A minibinder against a Crinkler effector domain

A lone arginine on a strand was the only positively charged residue at this site, which otherwise consisted mostly of loops, with several prolines and acidic side chains. It belonged to a Crinkler effector protein N-terminal domain-containing protein from Mortierellaceae, and the binder was a helical design of 91 residues. All structures and binding effects described here came from computation, not experiment.

Target sequence: MSNNLLNLFCLVDGEATTNAFPVEIESTKTIGNLKEVIRTKKPNEFRGVDPDKLTLWRVSIPVVAANKHNPIVRNEVESSTELDPTDDVSDVFPQAPPKKTIHIIVQRPPPAQSPVSDYISQKRPTADGKDSS

Starting binder: DEELLREIRGARKRVKIAAIIYGKLLYVLSQNQQAYAYKANNGAFKSEDERKELRSNIKAIGEMAQKADKALQKNIAERQALLEELKRRNN

Backbone model:
């Protein structure tokens, strides 16, 4: 078993390829470790999001001039695979992946639904904006 | 046991090979989809026959990628089963 340092290009779901960011990870680390590194690399992007709540998708999308500004949405990428946090990075990338390529799409968890839905409709409003959350 | 260790080495090689194949198929699939999208957006197909051929290739490559993904997952599961057996024998 060799311990290789891999350079993976990651992209947040829905962003253009110009926003891709590099992440270095040892091939013997897990996908769970990779989530931690990604979270640390983009602290403002993932503010308030625990690493284990990120979903990582295996892709291989060449970056070319014609698509540099096109948003990439994971649901529109044919043939992507959700990565299992317990797998080794080397199970997904057994050798250095192609250059100038997006290798991983990162998804944030969906936002939680508000438990105070339709709170206003339960009251006869005479002075809106006085409700507390 | 020496035979179990040999099986584990074989399973590791199969995972590596399957992961490489899957990655290559994903890359080729993406290239074809990008070419198709470019031609569709710019009215650049030479003919309806060209459009149909590109679409057919994308479908075929997509099916191969899906099969390669399933093969990769199966090989990972087989390797893990062998590693659990080794762990149990060294209990």
């Amino acid at each position: 078993m060799s311990n290789n340092l891999l350079n993976l290009f990651c992209l947040v779901d829905g962003e253009a390829t110009t926003n891709a960011f590099p992440v270095e990870i040892e091939s013997t680390k897990t996908i769970g470790n990779l989530k931690e590194v990604i979270r640390t690399k983009k602290p403002n992007e993932f503010r308030g999001v625990d690493p284990d709540k990120l979903t990582l998708w295996r892709v291989s999308i060449p970056v070319v001039a014609a698509n540099k500004h096109n948003p990439i949405v994971r649901n529109e990428v044919e043939s992507s695979t959700e990565l299992d946090p317990t797998d080794d990075v080397s199970d997904v990338f057994p050798q250095a992946p192609p250059k100038k390529t997006i290798h991983i799409i990162v998804q944030r968890p969906p936002p939680a639904q508000s438990p105070v839905s339709d709170y206003i409709s339960q009251k006869r409003p005479t002075a809106d904006g006085k409700d507390s959350s | 046991d020496e035979e179990l260790l040999r099986e584990i080495r074989g399973a590791r090689k199969r995972v590596k090979i399957a992961a490489i194949i899957y990655g290559k198929l994903l890359y080729v699939l993406s290239q074809n989809q990008q070419a198709y999208a470019y031609k569709a957006n710019n009215g650049a197909f030479k003919s309806e026959d060209e459009r149909k051929e590109l679409r057919s290739n994308i479908k075929a490559i997509g099916e191969m990628a899906q099969k390669a993904d399933k093969a990769l997952q199966k090989n990972i599961a087989e390797r893990q089963a062998l590693l659990e057996e080794l762990k149990r024998r060294n209990n």

The binder's first helix lay along that arginine, R58, and the target prolines P62, P94 and P98, while its second helix met target T81 and D91. Each variant changed binder residues and was compared with the reference, the best design up to that point, initially the starting binder.

The first variant, Y27W with L29W, was predicted to be strongly deleterious. Binder Y27 had rested against target P62, P98 and T101, and L29 against target E78. No reliable binding pose emerged with the tryptophans, perhaps because one or both were too bulky.

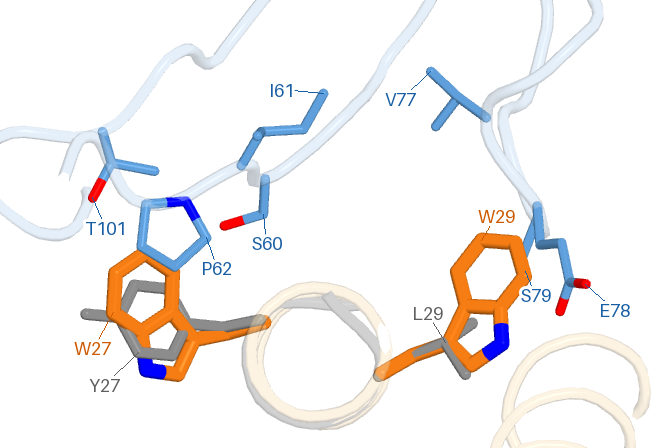
Y27W and L29W overlaid on the reference pose near target P62, E78 and T101, with old side chains gray, new ones orange and target residues blue. Throughout, dashed lines are the polar contacts of just the one model drawn; the text follows the consensus of the predictions, so the two can differ.

G23P with L26A was predicted to impair binding severely. Binder L26 had packed against target R58, V59 and S79, while G23 grazed target R58 and S60. The binder shifted to another pose, where neither new residue kept a stable contact. Alanine removes most of leucine's packing surface and proline disrupts helices, so either could have been responsible.

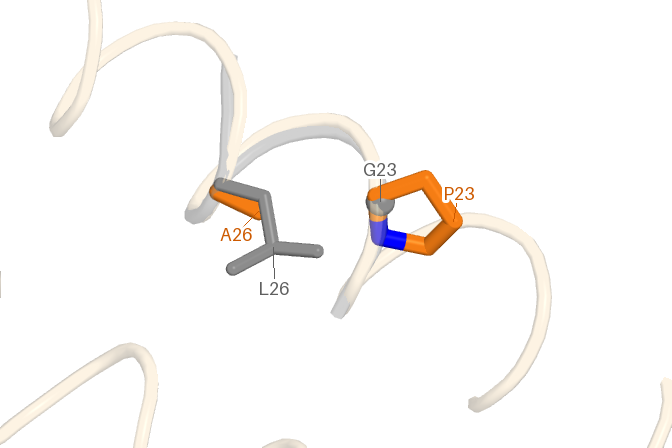
L26A and G23P, with the old binder overlaid on the new pose and no target residue near enough to draw.

Combining I20V and L72N was also predicted to be highly deleterious. Binder I20 had leaned on target P94 and Q95, whereas L72 only brushed target D91. The variant could not be placed with confidence. Both changes reduced nonpolar surface, which may have weakened packing against the target or within the binder.

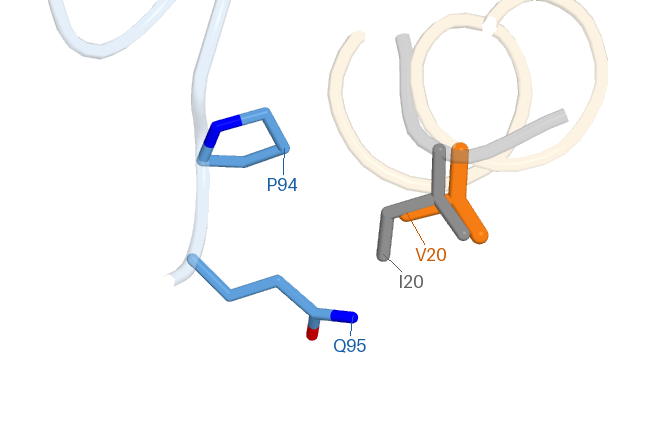
I20V overlaid on the reference pose beside target P94 and Q95.

A large predicted loss of binding followed D69N with R79I. Binder D69 had hydrogen-bonded to target T81, and R79 had formed a salt bridge with target D91. The pose became uncertain. Asparagine can still hydrogen-bond but isoleucine cannot pair with a charge, making R79I the likelier, though unproven, cause.

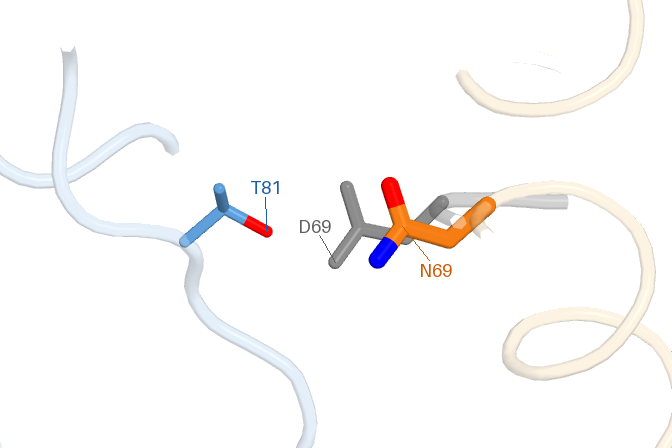
D69N overlaid on the reference pose next to target T81.

L26Q with L72M was predicted to impair binding greatly. No dependable pose remained. Glutamine put a polar amide where binder L26 had packed on target R58, V59 and S79, a plausible cost, although methionine at the edge of target D91 may have contributed.

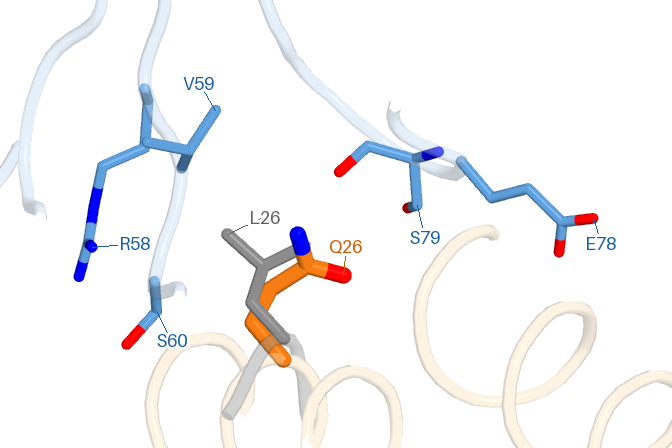
L26Q overlaid on the reference pose among target R58, V59, S60 and S79.

For L26I with A65M, the prediction was strongly deleterious. The complex again lacked a convincing pose. Isoleucine is as hydrophobic as leucine but branches nearer the backbone, so shape may have mattered against target R58 and V59. Alternatively, methionine may have crowded target S79, which binder A65 had only skimmed.

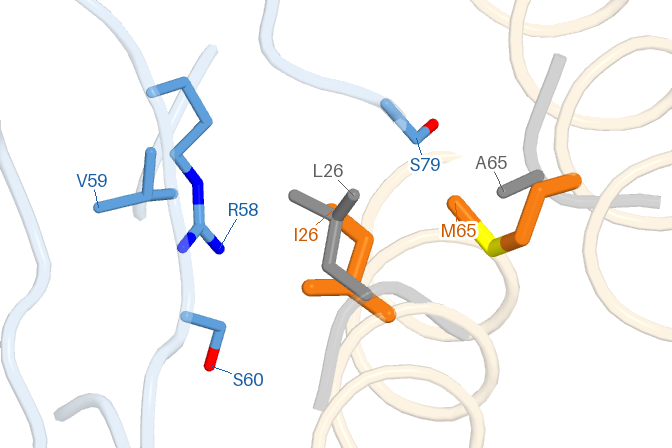
L26I and A65M overlaid on the reference pose near target R58, V59 and S79.

Q66E with R79I was predicted to impair binding, by a clear but smaller margin. Binder Q66 had held no consistent contact. In an altered pose, E66 formed a salt bridge with target K68 and a hydrogen bond with target H69, while I79 lost the arginine's link to target D91. The new pairing apparently did not repay what was lost from the original arrangement.

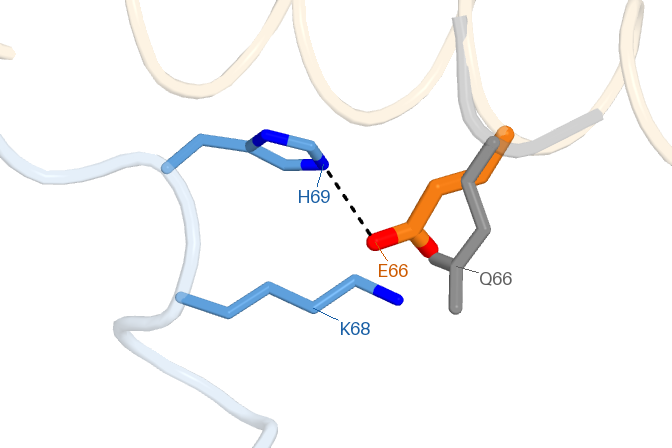
Q66E beside target K68 and H69, with the old binder overlaid on the new pose.

Q31M with I76T was predicted to be markedly deleterious. Binder Q31 had made a glancing contact with target P62, and I76 had packed on target D91. No trustworthy pose was found. Threonine is shorter and less suited to a helix, and may have left that acidic patch poorly covered.

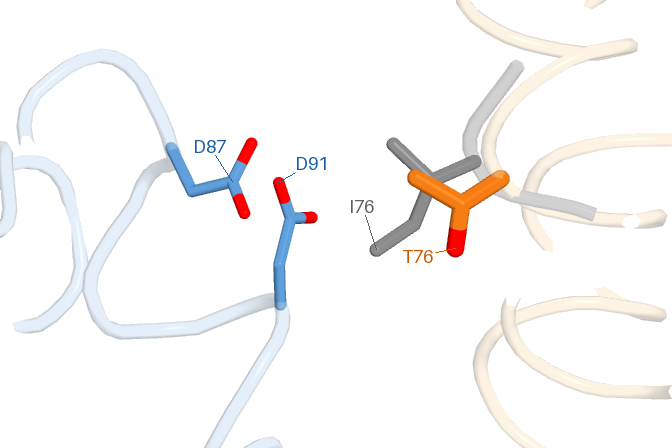
I76T overlaid on the reference pose facing target D87 and D91.

Predicted binding fell steeply with Q34Y and I58F. Binder Q34 had hydrogen-bonded to the backbone of target P62, and binder I58 had lightly touched target E78. The pose was left unresolved. A rigid tyrosine probably could not reproduce the glutamine's bond, and either ring might have crowded the loops.

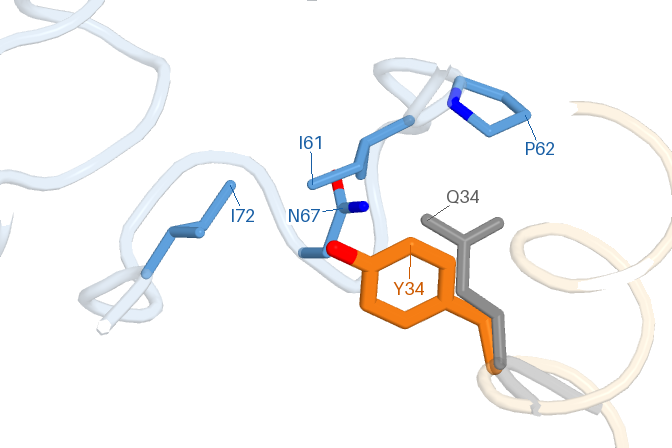
Q34Y overlaid on the reference pose near target I61, P62 and N67.

I20L with L26F was predicted to be very deleterious. Both changes preserved hydrophobicity, at target P94 and around target R58 respectively, yet no firm pose survived. Every replacement of binder L26 had now fared badly, suggesting a need for leucine's particular shape, though each came with a second change.

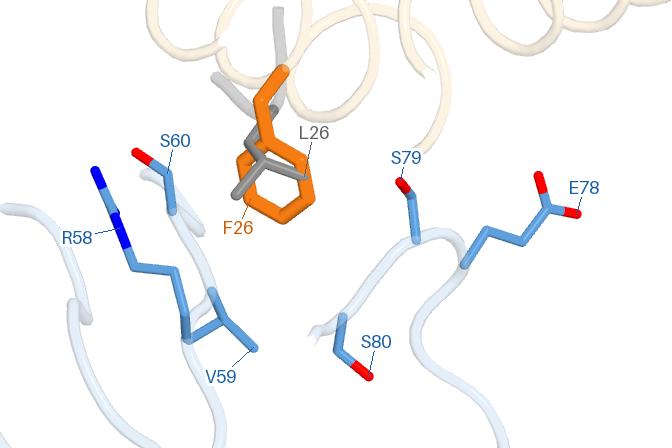
L26F overlaid on the reference pose among target R58, V59, S60 and S79.

The pairing of S30G and L72I was predicted to impair binding substantially. Binder S30 had hydrogen-bonded to the backbone of target S60, while L72 sat at the margin of target D91. The variant had no well-defined pose. Glycine lacks the hydroxyl and loosens helices, either of which could explain this.

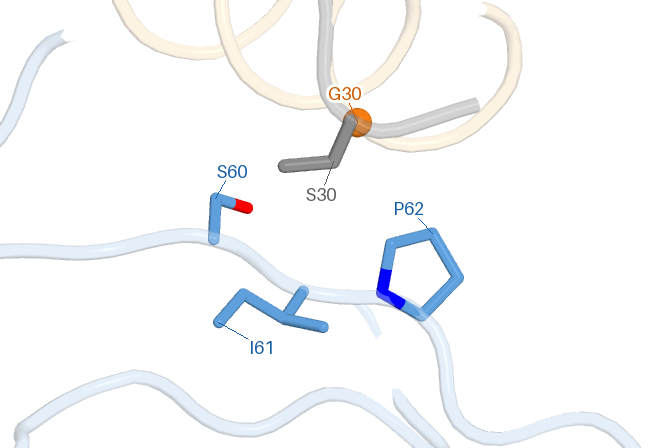
S30G overlaid on the reference pose beside target S60, I61 and P62.

D69G with I76K was predicted to be beneficial. Binder G69 gave up the aspartate's hydrogen bond and only grazed target T81. K76 still packed on target D91, as isoleucine had, and also reached target D87 to form a salt bridge. Lysine's long nonpolar stem and charged tip seemed well suited to this patch, and losing aspartate also made the binder less negative, so the credit could not be divided.

Elsewhere, binder Y22 gained packing on target R58. Binder L26 traded target V59 and S79 for packing and a backbone hydrogen bond with target S60, and binder I20 let go of target Q95. This variant became the reference, carrying both changes forward.

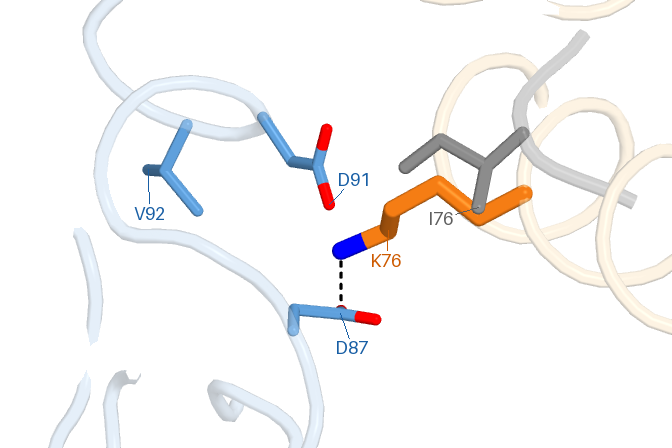
I76K with target D87, D91 and V92.

L72Y with Q73L was predicted to be strongly deleterious. Binder Y72 only skimmed target D87, D91 and V92, where leucine had skimmed D91. L73 kept the glutamine's packing on target T81 but lost its hydrogen bond to the backbone of target E82. That loss may have outweighed packing gained elsewhere on target P62, T81 and Q95, though the contacts hardly explained so large an effect.

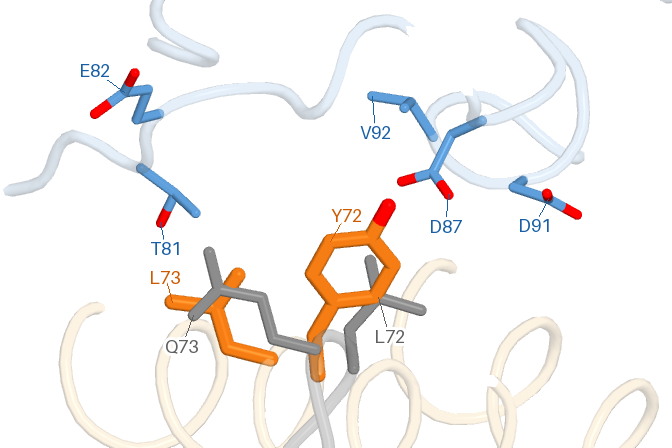
Q73L and L72Y with target T81, E82, D87, D91 and V92.

I20L with S30M was predicted to impair binding sharply. In the reference, binder I20 packed on target P94, and S30 lay in light contact with target S60, P62 and T101. No credible pose resulted. Methionine may have been too long for that space, but I20L had appeared in an earlier large loss and was also suspect.

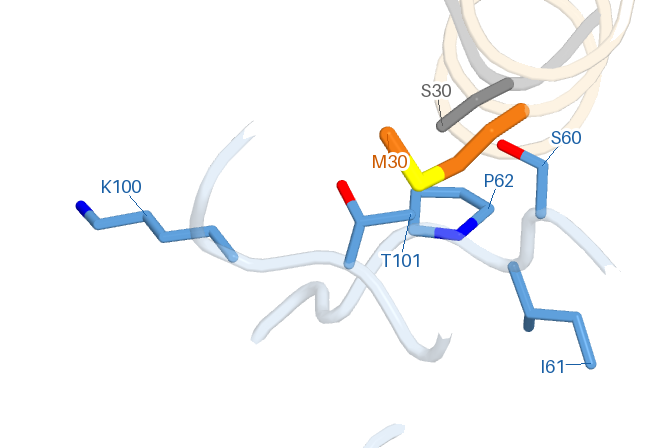
S30M overlaid on the reference pose near target S60, P62 and T101.

Y27H with A37L was predicted to improve binding. Binder H27 packed on target P98 just as tyrosine did in the reference, so a smaller ring sufficed. L37 retained alanine's contact with target V64 and extended to target N67. Extra nonpolar coverage of this loop was a reasonable explanation, although neither change was tested alone. Both were carried into the new reference.

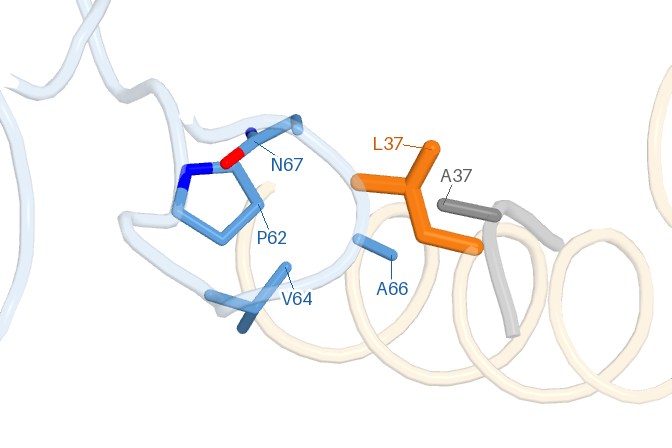
A37L with target P62, V64, A66 and N67.

S30F with Q66L was predicted to be severely deleterious. Binder S30 had sat at the fringe of target S60, I61, P62 and T101, and Q66 by now hydrogen-bonded to target S79 and the backbone of S80. The pose could no longer be established. Leucine cannot make those side-chain bonds, and phenylalanine probably overfilled a space that suited serine.

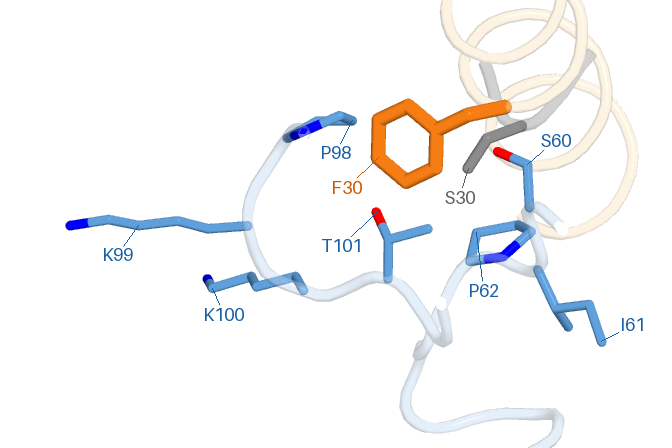
S30F overlaid on the reference pose among target S60, I61, P62 and T101.

The best design overall carried Y27H, A37L, D69G and I76K. It was predicted to bind far better than the starting binder, with a confidently modelled interface.

Final binder: DEELLREIRGARKRVKIAAIIYGKLLHVLSQNQQAYLYKANNGAFKSEDERKELRSNIKAIGEMAQKAGKALQKNKAERQALLEELKRRNN

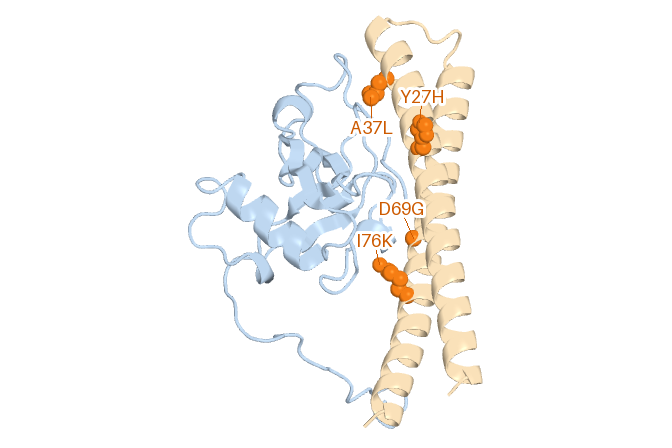
The whole final complex, with the target pale blue, the binder pale orange and the changed side chains as orange spheres.

Because changes came in pairs, preferences at single positions remained inferences. On the binder's first helix, the predictions favored leucine at 26 against target R58 and S60, isoleucine at 20 on target P94, a modest ring at 27 on target P98, a small serine at 30, and leucine at 37 over target V64 and N67. Binder Y22 bridged target R58 and T81, and Q34 lay against target P62 and V64.

On the second helix, they favored positive side chains facing the target's acids: K76 at D87, R79 at D91 and, though never varied, R55 at E78. Binder glutamines at 66 and 73 supplied hydrogen bonds to the target loop from S79 to E82, while the aspartate at binder 69 was dispensable alongside K76. The predictions argued against replacing binder L26 or L72, adding bulk at 27, 29, 30 or 34, and exchanging those glutamines or R79 for purely hydrophobic residues.